A binder for this site on small ribosomal subunit protein uS8 faces a mixed surface. Leucine, valine and isoleucine side chains lie among arginine, glutamine and glutamate, so covering the nonpolar patches risks cutting polar groups off from water.

Target sequence: MSMQDPIADMLTRIRNGQAASKVAVSMPSSKLKVAIAKVLKEEGYITGYSVAGDVKPELEIELKYFQGKPVVELIQRVSRPGLRIYKRTTDLPKVMGGLGVAIVSTSKGVMTDRAARKASMGGEIICYVA

Starting design, a 74-residue helical minibinder: SFLEMLARMNERQLEVLHRRKSAELNAVSRFLNQHRAGDPGYRAAFARQIELIIEVLDIMAALRRVRRERAANQ

All structures and binding effects described here are computed, and none has been measured. Substitutions are always in the binder and are made on the current lead, initially the starting design.

## Variant 1

In helix 2, S29 hydrogen-bonds to target Q76 and L32 rests against target R80. What does S29H+L32Q do?

Result: Predicted binding weakens sharply, and no reliable complex emerges. Histidine may crowd the serine's space, but the two effects cannot be separated.

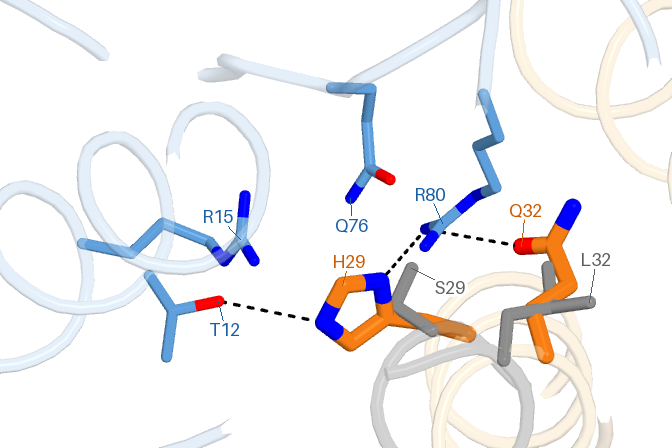
S29H+L32Q near target T12, R15, Q76 and R80, with old side chains gray, new ones orange and target residues blue. Dashes in these pictures mark polar contacts in a single prediction; the text goes by what most predictions agree on, which may be fewer bonds.

## Variant 2

Binder L25 and I53, in helices 2 and 3, both touch target Q76. How does L25Q+I53E fare?

Result: It is a far poorer predicted binder, with no dependable placement. Although polar, target Q76 may favor nonpolar neighbors along its side chain.

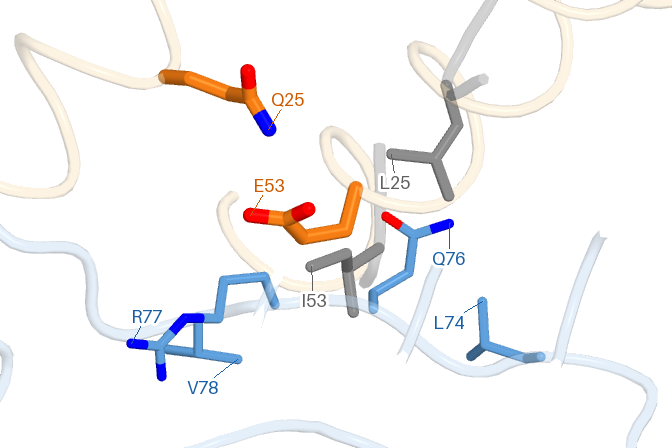
L25Q+I53E beside target L74, Q76, R77 and V78.

## Variant 3

The binder's loop residue R36 touches target Q4, while L57 in helix 3 meets target L74 and M96. What follows from R36L+L57P?

Result: By the model, binding is much less likely, and the arrangement is uncertain. Proline lacks a backbone amide hydrogen and probably disrupts helix 3.

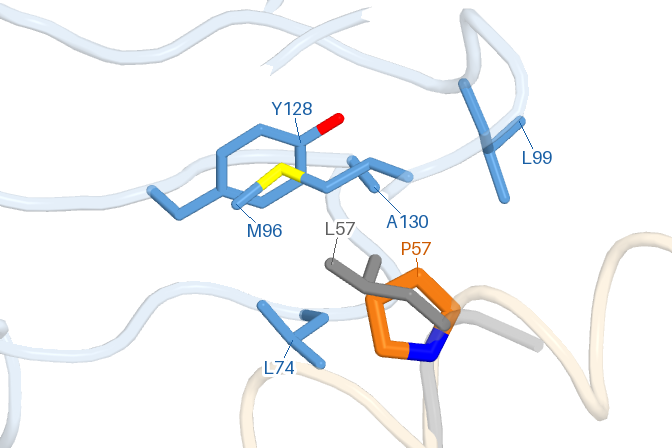
L57P, overlaid on the earlier pose, with target L74, M96, L99, Y128 and A130.

## Variant 4

On helix 3, F46 contacts target V78, R80, L83 and I85, and M60 contacts target E73, L74, L99 and A130. What about F46Y+M60R?

Result: The pair is expected to reduce affinity greatly, and yields no trustworthy structure. The added hydroxyl may not fit, or arginine's charge may be costly among nonpolar neighbors.

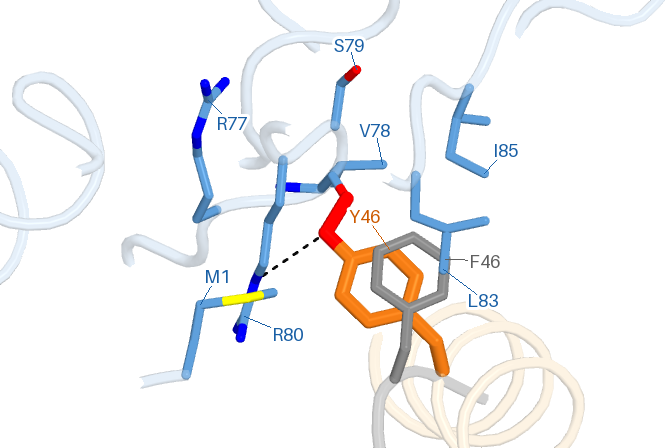
F46Y amid target M1, R77, V78, S79, R80, L83 and I85.

## Variant 5

How does R36T+I53Q, replacing side chains that touch target Q4 and Q76 respectively, affect binding?

Result: Predicted binding diminishes steeply, leaving the binder's position unresolved. Even an uncharged polar group may be unwelcome at 53, though R36T could contribute.

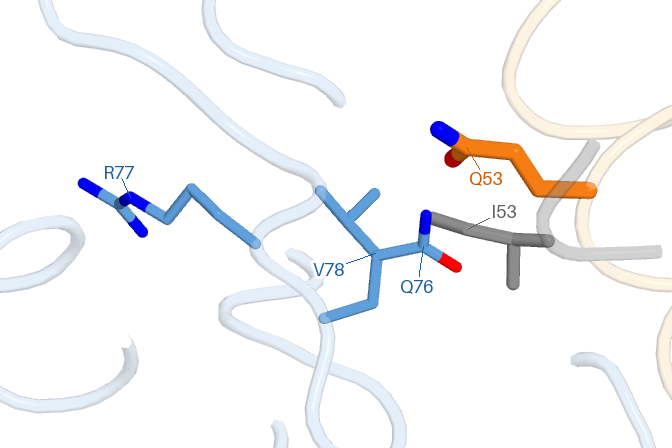
I53Q next to target Q76, R77 and V78.

## Variant 6

F46 sits among target V78, R80, L83 and I85, while V66, later in helix 3, has no lasting target contact. What does F46H+V66A bring?

Result: This far better predicted binder becomes the current lead. H46 hydrogen-bonds to the backbone of target V78 and still touches L83 and I85; A66 stays off the interface. Binder Q49 trades its bond with target R80 for one with Q76, and binder L57 leaves target M96. Histidine's backbone bond is the likeliest explanation, although F46H is not tested alone.

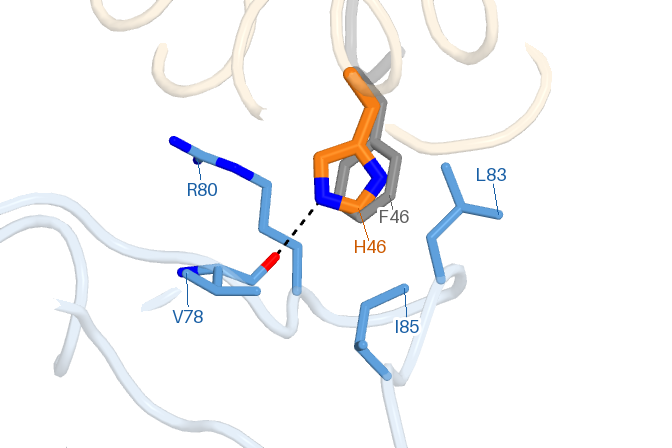
F46H with target V78, R80, L83 and I85.

## Variant 7

In the current lead, R64 of helix 3 touches target L99, without its initial salt bridge to target E73. What does R64H change?

Result: It is predicted to strengthen binding and is carried forward. H64 still touches target L99, so its own contacts explain little. Elsewhere, binder H46 and Q49 engage target R80, L57 regains target M96, and N26 loses a bond to target Q76, suggesting a subtle resettling.

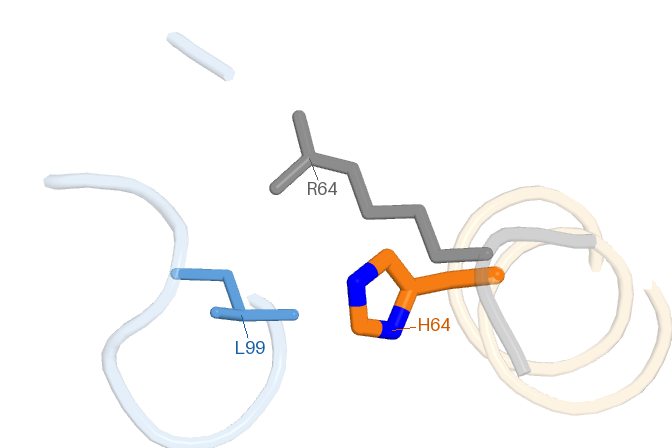
R64H beside target L99.

## Variant 8

In helix 3, Q49 hydrogen-bonds to target Q76, R80 and the R77 backbone, while I54 now lacks a steady partner. How does Q49N+I54H compare?

Result: The pair is expected to enhance affinity and joins the current lead. The shorter N49 only grazes those partners, but H54 meets target Y128, and binder Y42 bonds to the backbone of target P81. These gains may outweigh the lost bonds, which compete with water anyway.

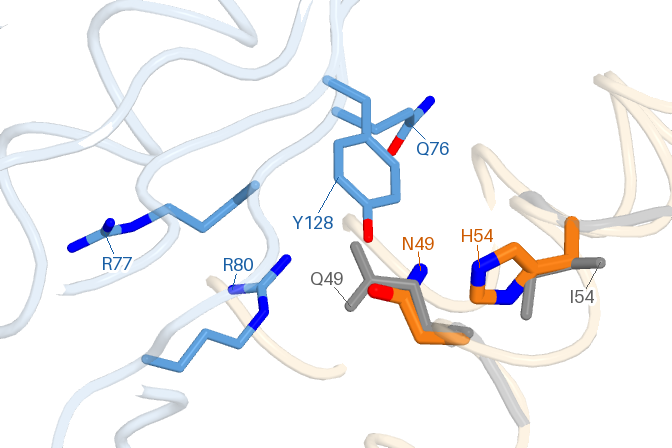
Q49N+I54H with target Q76, R77, R80 and Y128.

## Variant 9

L32 leans on target R80, and L57 on target L74, V95 and M96. What is the effect of L32M+L57F?

Result: Predicted binding weakens greatly. Both positions keep their partners and F57 adds target Y128, but Y42 loses its backbone bond. The rigid ring may displace helix 3, though the contacts hardly explain so large a drop.

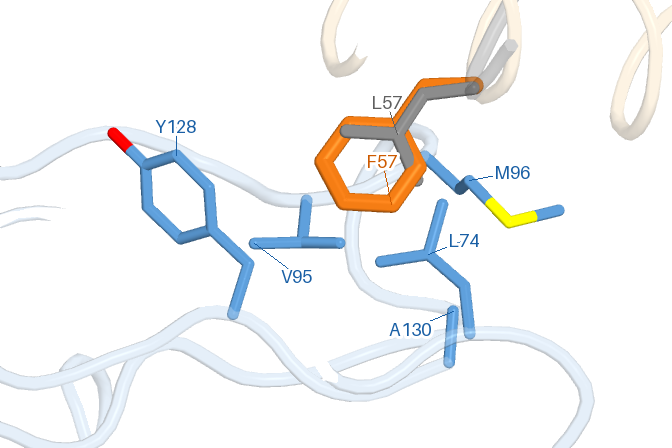
L57F among target L74, V95, M96, Y128 and A130.

## Variant 10

I53 now lies against target Q76 and Y128. What happens with I53D alone?

Result: The variant is far less likely to bind, by the model, and finds no convincing pose. Aspartate removes nonpolar surface, is costly to bury and suits helices poorly, any of which could matter.

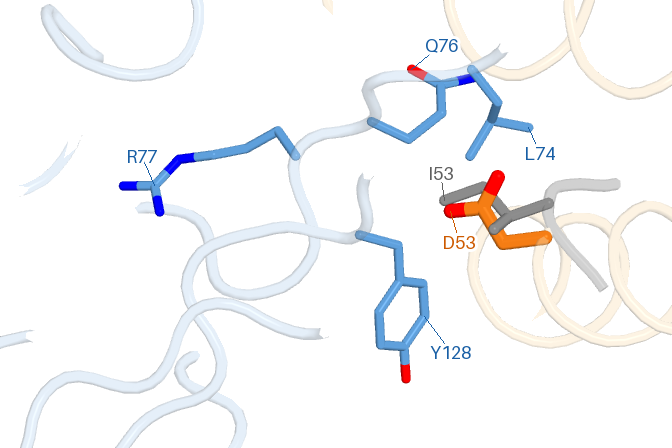
I53D near target L74, Q76, R77 and Y128.

## Variant 11

Y42 in helix 3 bonds to target P81's backbone and touches target L83; I53 meets target Q76 and Y128. How does Y42F+I53R perform?

Result: It is a much poorer predicted binder, with uncertain geometry. Phenylalanine lacks the bonding hydroxyl, and position 53 may tolerate neither sign of charge.

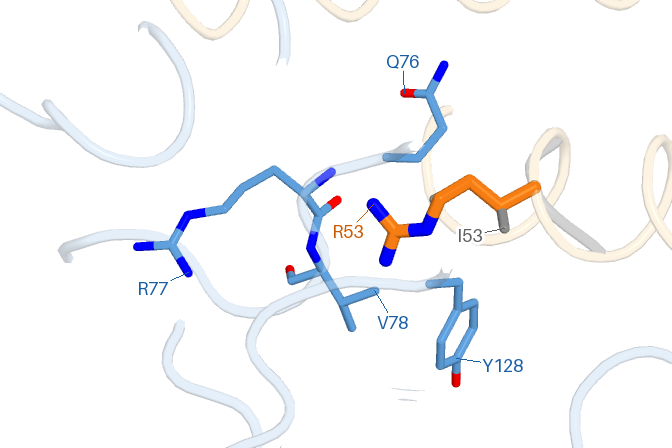
I53R, overlaid on the earlier pose, with target Q76, R77, V78 and Y128.

## Variant 12

N33 in helix 2 hydrogen-bonds to target T12 and R80, and R36 touches target Q4. What does N33D+R36E do?

Result: Expected affinity is about unchanged, and the current lead stays. D33 keeps the bond to target T12 and forms a salt bridge with R80, while E36 still touches target Q4. The cost of dehydrating the charges may cancel their attraction.

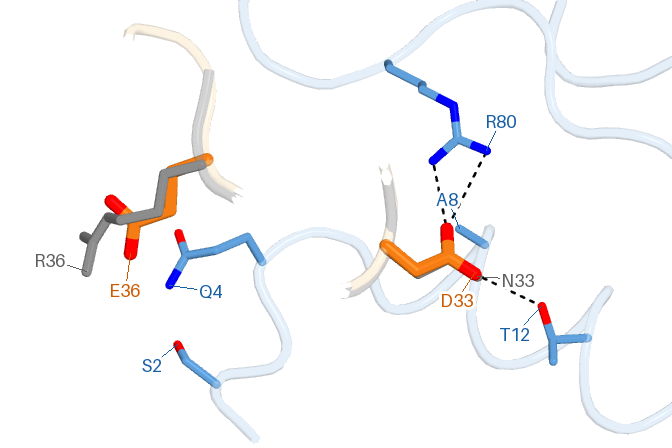
N33D+R36E with target S2, Q4, A8, T12 and R80.

## Variant 13

With L32 against target R80 and L57 against target L74, V95 and M96, what follows from L32G+L57M?

Result: The pair is predicted to diminish binding. G32 scarcely reaches target R80, and M57 exchanges target L74 for Y128. Lost packing at either site, or glycine loosening helix 2, could be responsible.

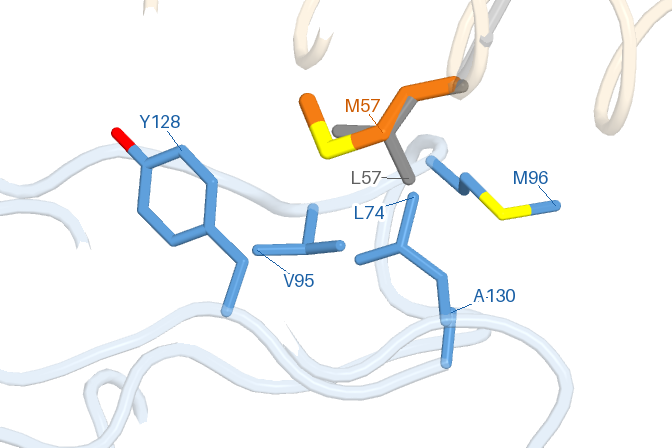
L57M among target L74, V95, M96, Y128 and A130.

## Variant 14

R36 touches target Q4, and H64 touches target L99. How does R36G+H64R compare?

Result: Binding is about as likely, by the model, and neither substitution is kept. G36 has no stable contact, while R64 forms a salt bridge with target E73 and meets M96. Histidine's earlier advantage may depend on context or be offset by R36G.

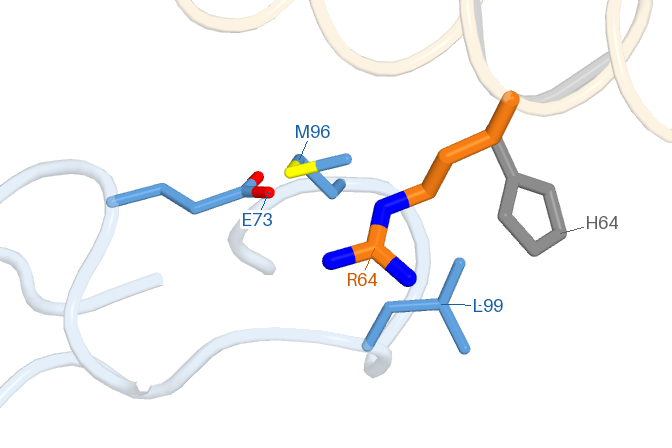
H64R near target E73, M96 and L99.

## Variant 15

S29 hydrogen-bonds to target Q76, and I53 contacts target Q76 and Y128. What comes of S29Q+I53D?

Result: Expected affinity falls sharply, and the complex cannot be placed reliably. I53D does the same alone, so it probably suffices here.

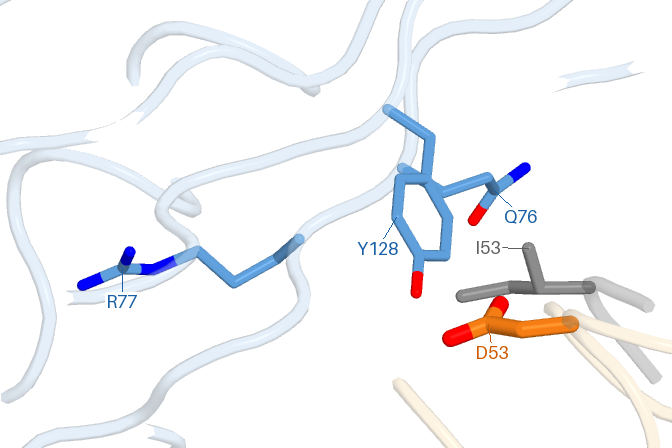
I53D beside target Q76, R77 and Y128.

## Variant 16

N33 bonds to target T12 and R80, while M60 covers target E73, L74, M96 and A130. What about N33H+M60Y?

Result: This is a far poorer predicted binder. H33 loses both bonds and touches target S2, and Y60 loses target L74. Binder A61 gains target M96, but Y42 loses its backbone bond. Either ring may fit badly where a slimmer side chain sat.

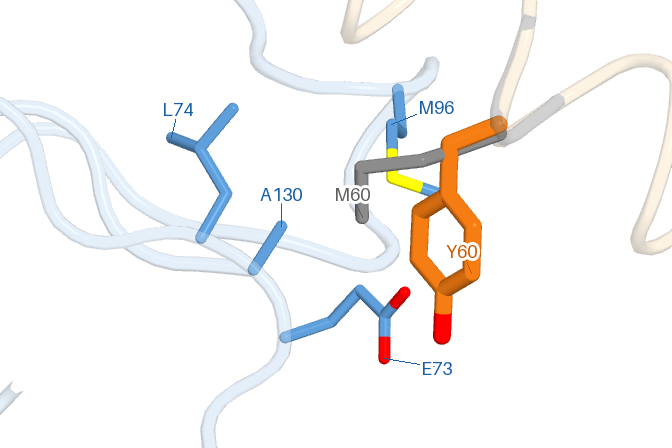
M60Y with target E73, M96 and A130.

## Variant 17

What does S29Q do alone, replacing the serine that bonds to target Q76?

Result: It is predicted to weaken binding. Q29 bonds to target Q76 and R80, and N49 to target R77's backbone, yet Y42 loses its bond to target P81. The longer side chain may shift the binder, at a cost the added bonds do not repay.

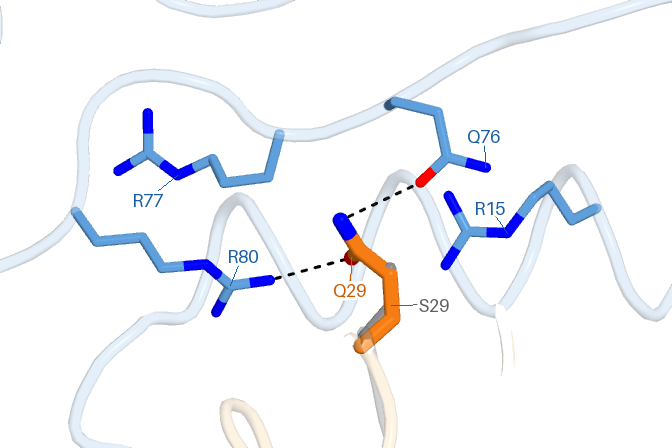
S29Q near target R15, Q76, R77 and R80.

## Variant 18

R36 touches target Q4, and R43 in helix 3 lies along target L83. How does R36P+R43M fare?

Result: Predicted binding holds roughly level, so the current lead stays. P36 only brushes target Q4, and M43 keeps target L83. Neither arginine's charge appears essential, and the loop seems to accommodate proline.

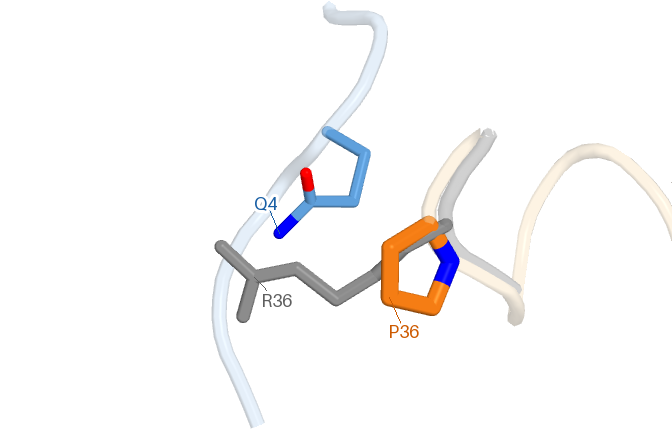
R36P beside target Q4.

## What the predictions favor

The best design is variant 8, which carries F46H+Q49N+I54H+R64H+V66A and is a far better predicted binder than the start, with a confidently modelled interface.

Final sequence: SFLEMLARMNERQLEVLHRRKSAELNAVSRFLNQHRAGDPGYRAAHARNIELIHEVLDIMAALHRARRERAANQ

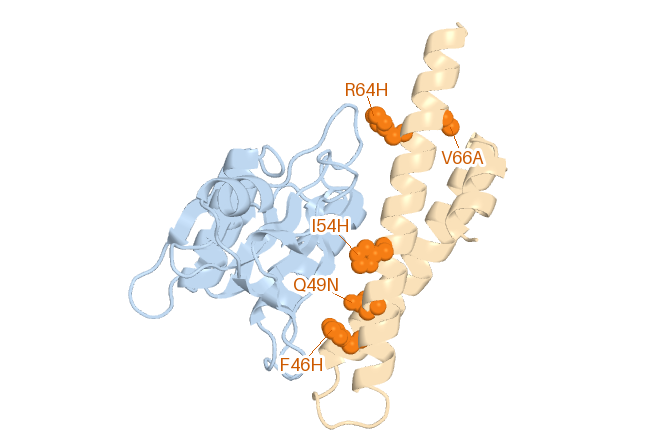
The final complex, with the target pale blue, the binder pale orange and side chains that differ from the start as orange spheres.

The predictions favor a nonpolar stripe on binder helix 3: I50 against target V78 and I85, I53 against target Q76 and Y128, and V56, L57 and M60 around target L74. Beside it they favor polar rings, with Y42 and H46 bonding to the target backbone and H54 meeting target Y128. On helix 2, they favor a small hydrogen-bonding serine at 29, leucine at 32, and asparagine or aspartate at 33 for target T12 and R80. Binder positions 36, 43 and 64 appear more adaptable.

Above all, the predictions argue against polar or charged residues at binder position 53, and they also disfavor longer side chains at 29. Paired substitutions add cautions against proline at 57, larger rings at 57 or 60, and charge at 60. Extra contacts alone do not ensure better predicted binding; preserving the fit of both helices seems to matter more.